# An antibody Fv against a Streptomyces DUF6093 family protein

The binder covers a surface of the Streptomyces DUF6093 family protein made of several strands, a stretch of helix and neighbouring loops. It is a patch rich in arginine, with an exposed strand backbone and some nonpolar surface. All structures and effects on binding described here come from computational prediction, not from the bench.

Target: MTSALDRLLAQGQMAARQLMTDRCRIEHSAGTDTTDDGQDIEQITTMYEGRCRVRPAAQAATTDRSGTVIVETWSYTVSVPLSVAGVRTGDAVQILASDDPALVGRRLRVKSIDRGTQITARRLACEEVAR

Starting Fv: VH: EVQLQQSGPDLVKPGASVKISCKTSGYTSTNYWMHWVKQSHGKSLEWIGGIVIGSGETSYNQKFKDKATMTVDKSSSTGYMELRSLTSEDSAVYYCTRGIVGDPYDIILDYWGQGTLVTVSS VL: DIQMTQTTSSLSASLGDRVTITCSASQGVGFDVNWYQQKPDGTVKLLIYYVKNLKSGVPSRFSGSGSGTDYSLTISNLEPEDIATYYCQQDDDFPATFGGGTKLEIK

The predicted pose of the binder on its target:
Amino acid sequence: MTSALDRLLAQGQMAARQLMTDRCRIEHSAGTDTTDDGQDIEQITTMYEGRCRVRPAAQAATTDRSGTVIVETWSYTVSVPLSVAGVRTGDAVQILASDDPALVGRRLRVKSIDRGTQITARRLACEEVAR
Amino acid sequence: EVQLQQSGPDLVKPGASVKISCKTSGYTSTNYWMHWVKQSHGKSLEWIGGIVIGSGETSYNQKFKDKATMTVDKSSSTGYMELRSLTSEDSAVYYCTRGIVGDPYDIILDYWGQGTLVTVSS
Amino acid sequence: DIQMTQTTSSLSASLGDRVTITCSASQGVGFDVNWYQQKPDGTVKLLIYYVKNLKSGVPSRFSGSGSGTDYSLTISNLEPEDIATYYCQQDDDFPATFGGGTKLEIK
């Protein structure tokens, strides 16, 4: 017996993928190697390339134990298919194609990754980095 | 340097099978798709299917699902494609290619092997 | 299956010319168009992905454009090494399909 929830989640995941009209590449810095002469060389691994949905930043406000309001912001939310595994905080995101030409070529960094059950896409909170 | 090195050309008889190898080097192949492409003499390219080296997950063009079987040997970073029940229509050059790290539907073929000529003769 | 049509199967041009190779899809394919170069010796290289992104190492004289169903590859200053057959390819809808190719010859 296939649960009704499983069918609804599958339909939601397909719909989320169809809304992924942008294209991105996500890269991980695997660390820095040091040559014999002391130069640092950054090792980069592609973690994902493909469909994504880029949306404007969300803001969240919290209060620390002193009562100070802390506003956490990021530039963009980038959604990718749930099949994407291995993306980590700190990974670089480059927007390769978009109907919004102002997004093309932007470089972002993953700040946090939504995790949990009953989700339809992998959502990445990203901040923009200088080129 | 990313390289895909294919096995040499094969001359085979109708009804036989052939198994083409594709050895990868110069990158960590575990999560990458390896795809196979057919080119009949001087003609268009046809996508056959792909396989993820690390997991063995496959995706086939329905046109080839009864003709081709893809497998991998993770320990040697080598992919294989077996073509069965060969006819003259299977005579072609077959390429292995590296796909991107993406889902099964994202077919961008960024590095290509040298091709393997298969000739089916009576 | 989405049909990718390159109506010009062979094209002759002179060194230094601007050459445009066209590709039409049987339905809209968005950004999901890639271009490949096959040299006479059979060597195949990716030139352009997602319509207009140049692969690393591809000369800037190559460019891509298009949307909807109509796409093109342009070589702005033809060089002798550009003798090849050029293929468009879509991966918007399964299965991925290729155009019939355009063979470029230099006079």
């Amino acid at each position: 017996m296939t649960s009704a929830l499983d069918r609804l989640l599958a339909q939601g995941q397909m719909a989320a993928r169809q809304l992924m009209t942008d294209r991105c590449r996500i890269e991980h810095s695997a660390g820095t190697d040091t040559t014999d002469d002391g130069q640092d060389i950054e090792q980069i691994t592609t973690m994902y390339e493909g469909r994504c949905r880029v949306r404007p930043a969300a803001q969240a406000a919290t209060t620390d134990r002193s009562g100070t309001v802390i506003v956490e912001t990021w530039s963009y939310t980038v959604s990718v298919p749930l099949s994407v595994a291995g993306v980590r905080t700190g990974d670089a995101v480059q927007i390769l194609a978009s109907d919004d030409p102002a997004l093309v070529g932007r470089r972002l960094r993953v700040k946090s990754i939504d995790r949990g059950t009953q989700i339809t896409a992998r959502r990445l909170a990203c901040e923009e980095v200088a080129r | 340097e990313v390289q895909l090195q294919q096995s040499g050309p094969d001359l085979v008889k109708p009804g036989a099978s052939v198994k083409i190898s594709c050895k990868t080097s110069g990158y960590t192949s575990t999560n990458y798709w390896m795809h196979w492409v057919k080119q009949s003499h001087g003609k268009s390219l046809e996508w056959i299917g792909g396989i993820v080296i690390g997991s063995g997950e496959t995706s086939y063009n329905q046109k080839f699902k009864d003709k081709a079987t893809m497998t991998v040997d993770k320990s040697s970073s080598t992919g294989y494609m077996e073509l069965r029940s060969l006819t003259s229509e299977d005579s072609a050059v077959y390429y292995c290619t590296r796909g991107i790290v993406g889902d099964p539907y994202d077919i961008i073929l960024d590095y290509w092997g040298q091709g393997t000529l298969v000739t089916v003769s009576s | 299956d989405i049909q990718m049509t390159q109506t010009t199967s062979s094209l002759s041009a002179s060194l230094g010319d601007r050459v445009t190779i066209t590709c039409s899809a049987s339905q809209g394919v968005g950004f999901d168009v890639n271009w490949y170069q096959q040299k006479p010796d059979g060597t195949v290289k990716l030139l352009i992905y997602y319509v207009k992104n140049l692969k690393s190492g591809v000369p800037s004289r190559f460019s891509g454009s298009g949307s909807g169903t109509d796409y093109s590859l342009t070589i702005s200053n033809l060089e002798p090494e550009d003798i090849a057959t050029y293929y468009c390819q879509q991966d918007d809808d399964f299965p991925a399909t290729f155009g019939g190719g355009t063979k470029l010859e230099i006079k």

HC and LC mark the binder's heavy and light chains, each numbered sequentially; residues without a chain label are the target's. At the start, HC CDR3 lies against the strand carrying M47 and E49 and reaches R17 in the helix. The LC faces R23, R25, R51 and the stretch from L96 to D99. Each mutant is built on, and compared with, the best design so far, called the working design.

## Around R23 and R51

The first mutant combines HC G102A/Y105V with LC D32L/Y49Q. In CDR3, HC G102 grazes Y48 and E49, and HC Y105 grazes R17. LC D32 in CDR1 forms salt bridges with R23 and R51, while LC Y49 in the framework hydrogen-bonds to R25. This mutant is predicted to be a far weaker binder, and no reliable pose emerges. Replacing a carboxylate between arginines with leucine is a plausible cause, but the mutations cannot be separated.

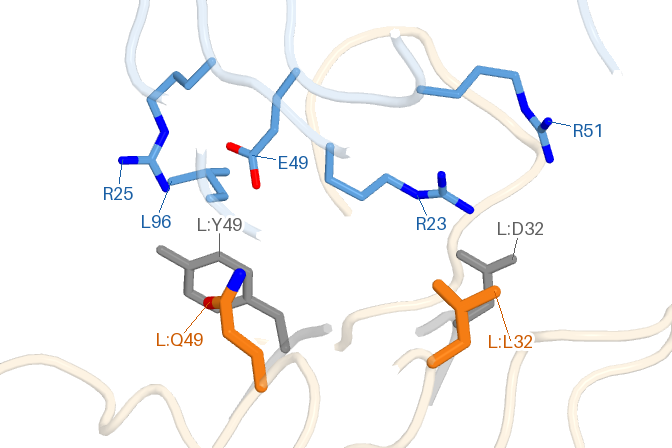
LC Y49Q and D32L near R23, R25 and R51, with old side chains gray, new ones orange and target residues blue. The close-ups each come from a single predicted structure, whose polar contacts are dashed; the description keeps to bonds found in a majority of the models.

Next comes HC V52K with LC D92N. HC V52 in CDR2 has no lasting contact with the target, and LC D92 in CDR3 only brushes R51. Predicted binding improves, and this becomes the working design. The lysine makes no regular contact, the asparagine still just brushes R51, and HC D106 loses its salt bridge to R51. The contacts do not explain the gain.

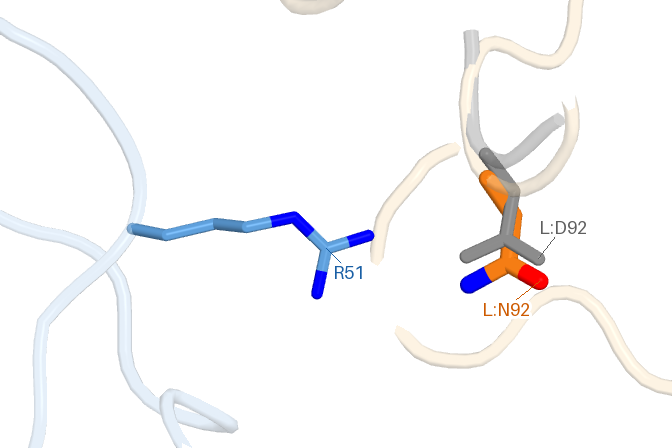
LC D92N beside R51.

LC Y50P replaces a CDR2 tyrosine that rests against R23 and L96. The modelled result is that binding deteriorates sharply. Proline keeps R23 but loses L96, the pose moves, and LC F31 comes away from A97, S98 and D99. HC CDR3 picks up contacts with P81, R17 and R51, which do not compensate. The tyrosine probably helps seat the LC, so its removal is felt in the neighbouring loop.

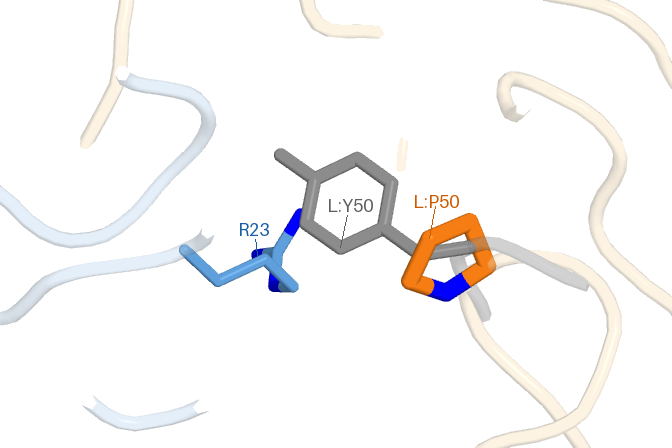
LC Y50P beside R23, with the old binder overlaid on the new pose.

## The T46–E49 strand

HC V101Y/Y105S is paired with LC Y50L/N92Y. HC V101 sits against T46 and Y48 and makes a backbone-to-backbone hydrogen bond with E49, and HC Y105 now leans on R17. LC Y50 covers R23 and L96, and LC N92 grazes R51. The mutant shows much poorer computed binding, with no dependable pose from which to read contacts. A bulky ring may crowd the strand, though losing either tyrosine could also be responsible.

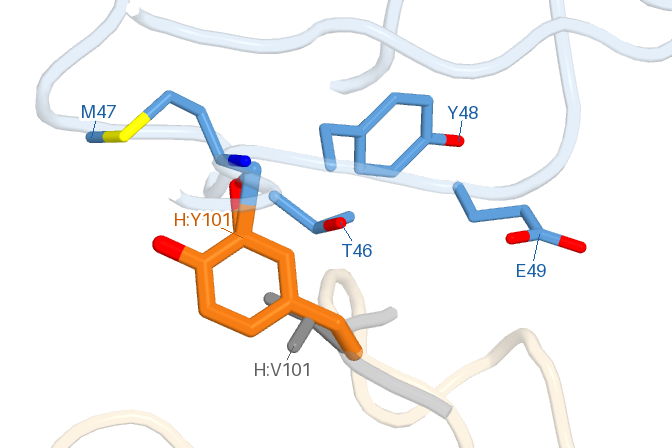
HC V101Y beside T46, M47, Y48 and E49.

HC V101P changes the same strand-facing valine on its own. This mutant is predicted to bind the target better and becomes the working design. Proline lies against T46 and M47 and keeps the backbone bond to E49, presumably through its carbonyl, since it has no amide hydrogen. LC Y50 also gains contact with E49. The compact ring may stiffen CDR3 in a shape that suits the strand.

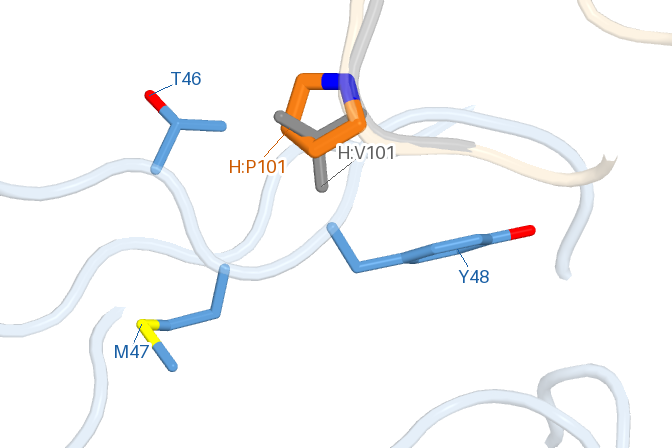
HC V101P beside T46, M47 and Y48.

## The rim of the binding site

HC T30A/G56D/I107V and LC F94S are spread over all three HC loops and LC CDR3, at positions with no consistent target contact. The prediction shows improved binding, so all four join the working design. None of the new side chains engages the target steadily either. An indirect effect on loop shape is possible, but no single mutation can be credited.

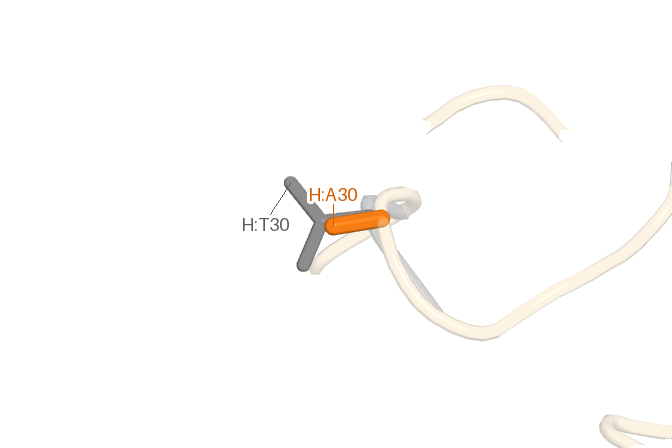
HC T30A, with no target residue near enough to draw.

HC S55N alters a CDR2 serine that also stands clear of the target. The mutant is predicted to be about as effective a binder as the working design, and is not kept. Asparagine finds no partner, as one might expect of a conservative polar swap outside the interface.

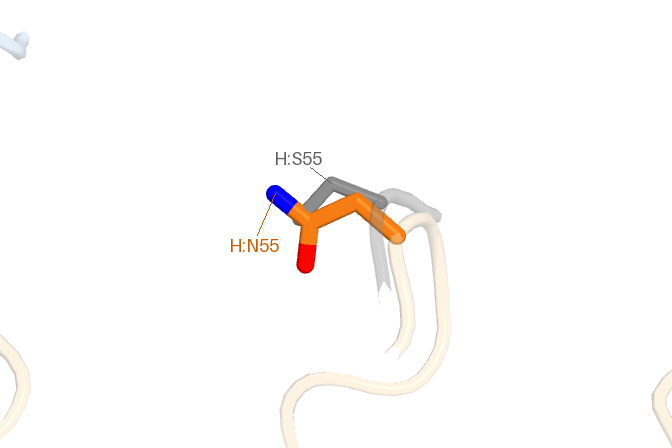
HC S55N, with no target residue near enough to draw.

## HC CDR3 and the neighbouring LC CDR2

HC I100L/Y105L/D106E comes with LC Y50P. HC I100 rests on E49, HC Y105 has no stable contact at this stage, and HC D106 pairs with R17. LC Y50 spans R23, E49 and L96. Computed binding worsens. HC L100 keeps E49, HC L105 meets R17, and HC E106 bridges to R23 and R51 instead of R17. However, the pose changes, LC P50 hardly reaches R23, and LC F31 again leaves A97 through D99. The resemblance to LC Y50P alone points to the proline as the likely cause.

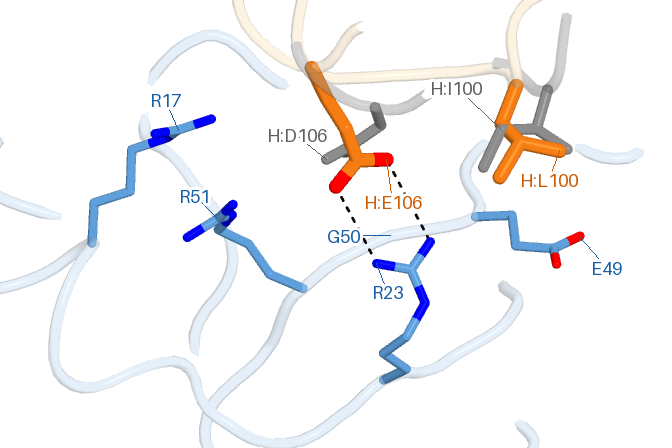
HC D106E and I100L near R17, R23, E49 and R51.

HC P104I replaces a CDR3 proline that has no regular contact with the target. Here the prediction is that binding improves, and the mutation enters the working design. Isoleucine makes no steady contact itself, but HC Y105 settles against R17 while HC D103 gives up a hydrogen bond to S83. Releasing the proline's backbone constraint may let the loop fit the helix better.

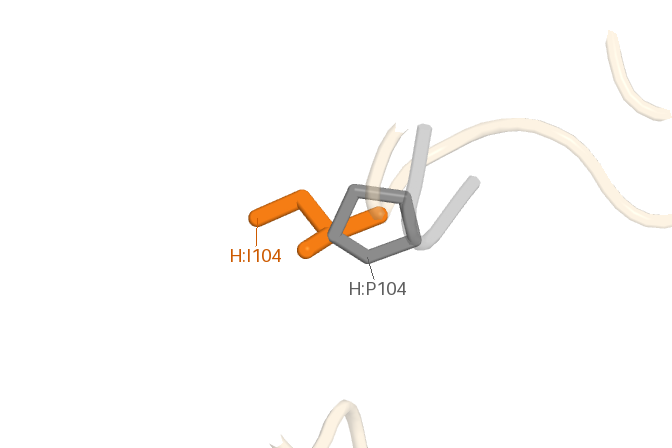
HC P104I, with no target residue near enough to draw.

LC Y50P returns by itself in this background, where the tyrosine contacts R23, E49 and L96. The mutant shows far poorer predicted binding. Proline holds only R23, the binder repositions, and LC F31 loses A97 through D99. New contacts from HC D103 to P81 and from LC Y49 to E49 do not make up for it. The intervening mutations have apparently not eased the dependence on this tyrosine.

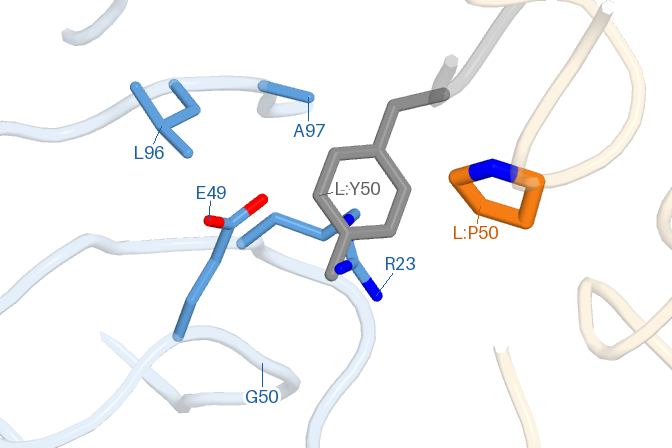
LC Y50P near R23, E49, L96 and A97.

HC D103E lengthens a CDR3 side chain that forms a salt bridge with R17. The mutant is expected to bind about as well, and the working design keeps its aspartate. Glutamate preserves the bridge and lies along R17 and P81. Meanwhile HC Y105 and HC D106 lose R17, and HC P101 loses Y48, so gains and losses seem to cancel.

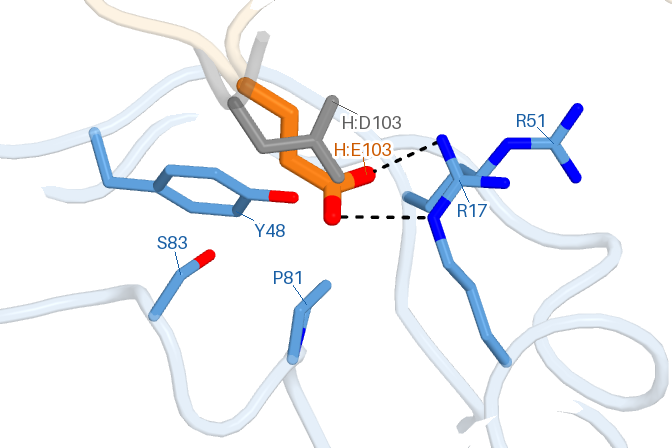
HC D103E near R17, P81 and S83.

## The LC face from R23 to D99

LC Y49I/Y50K replaces adjacent tyrosines, the first hydrogen-bonded to R25 and the second lying across R23, E49 and L96. Modelled binding is reduced. Isoleucine touches R23 but cannot supply the hydrogen bond, and lysine puts a positive charge close to R51. The pose is displaced: HC CDR3 gains contacts with P81 and R51, while HC I100 loses E49, HC P101 trades T46 for E49, and LC F31 loses A97. Charge repulsion and the missing tyrosines may both contribute.

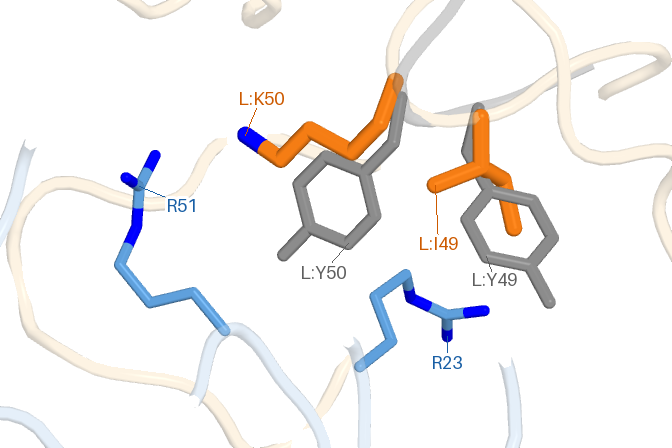
LC Y50K and Y49I near R23 and R51, with the old binder overlaid on the new pose.

HC N31H is combined with LC Y50D. HC N31 in CDR1 hydrogen-bonds to the backbone of T46, and LC Y50 has the same contacts as before. This mutant is predicted to be a much weaker binder. Histidine rests against M47 in place of that bond, and both LC D50 and HC D106 form salt bridges with R23. LC F31 loses A97 and S98, and HC P101 again loses T46. Complementary charge seems a poor substitute for the ring, although the histidine may share the blame.

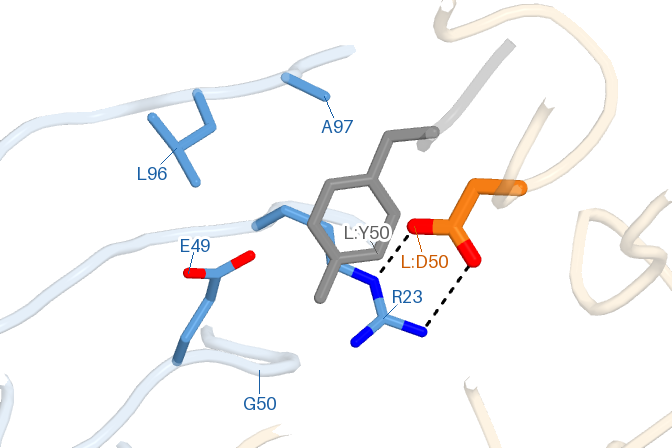
LC Y50D near R23, E49, L96 and A97.

HC P101D/D106G is joined by LC F31W/N53D. HC P101 contacts T46 and Y48 and bonds to the E49 backbone, and HC D106 pairs with R17. LC F31 lies on A97 through D99, and LC N53 in CDR2 hydrogen-bonds to the L96 backbone. Predicted binding worsens greatly, and the complex has no trustworthy pose. Aspartate near E49 could be repelled, glycine cannot form a salt bridge, tryptophan may be too large, and LC D53 lacks asparagine's side-chain donor. Any of these could matter.

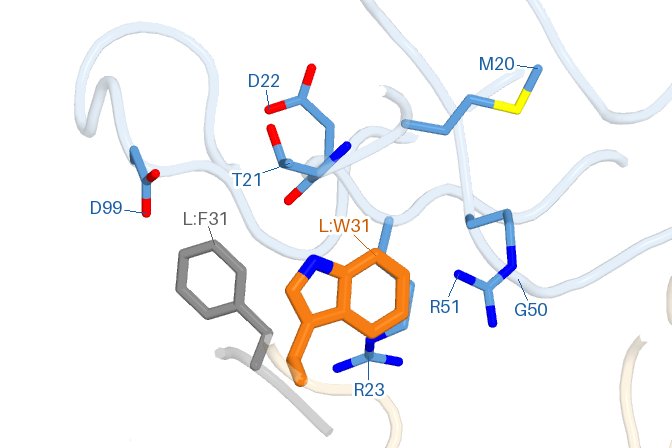
LC F31W near T21, R23, R51 and D99.

## What the target wants

The best design overall is the working design reached with HC P104I. It carries HC T30A/V52K/G56D/V101P/P104I/I107V and LC D92N/F94S, and is predicted to bind far better than the start, with a confidently modelled interface.

Final Fv: VH: EVQLQQSGPDLVKPGASVKISCKTSGYTSANYWMHWVKQSHGKSLEWIGGIKIGSDETSYNQKFKDKATMTVDKSSSTGYMELRSLTSEDSAVYYCTRGIPGDIYDVILDYWGQGTLVTVSS VL: DIQMTQTTSSLSASLGDRVTITCSASQGVGFDVNWYQQKPDGTVKLLIYYVKNLKSGVPSRFSGSGSGTDYSLTISNLEPEDIATYYCQQDNDSPATFGGGTKLEIK

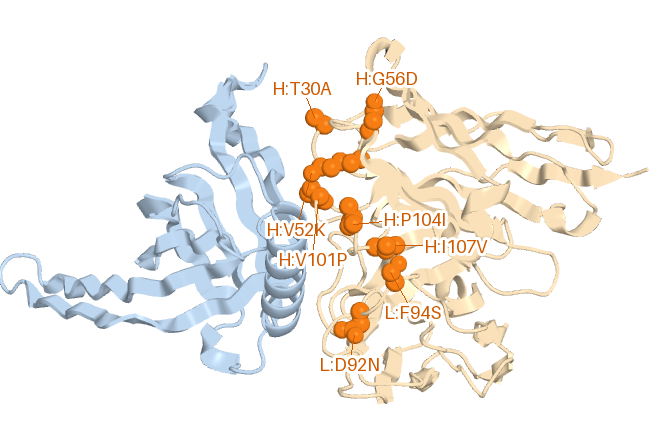
The final complex, with the target pale blue, the binder pale orange and side chains that differ from the start as orange spheres.

On the LC, the predictions favor tyrosine at position 50, spread across R23, E49 and L96, with LC F31 against A97 through D99. The favored design also keeps LC D32 between R23 and R51, and hydrogen bonds from LC Y49 to R25 and from LC N53 to the L96 backbone. Those residues and LC F31 were only changed in combination, so their individual importance is less certain.

On the HC, the predictions favor proline at 101, backbone-bonded to E49 and supported by nonpolar HC I100 and the hydrogen bond from HC N31 to T46. R17 is met by acids at HC 103 and 106, with aspartate or glutamate serving at 103, and by HC Y105, which also reaches M14. Isoleucine is preferred to proline at HC 104, one of several gains from positions without steady target contact.

Above all, the predictions argue against replacing LC Y50: every mutant with proline, leucine, lysine or aspartate there fares worse. They also suggest caution with positive charge near R51, with bulk or acid at HC 101, and with new salt bridges gained while LC F31 loses its hold.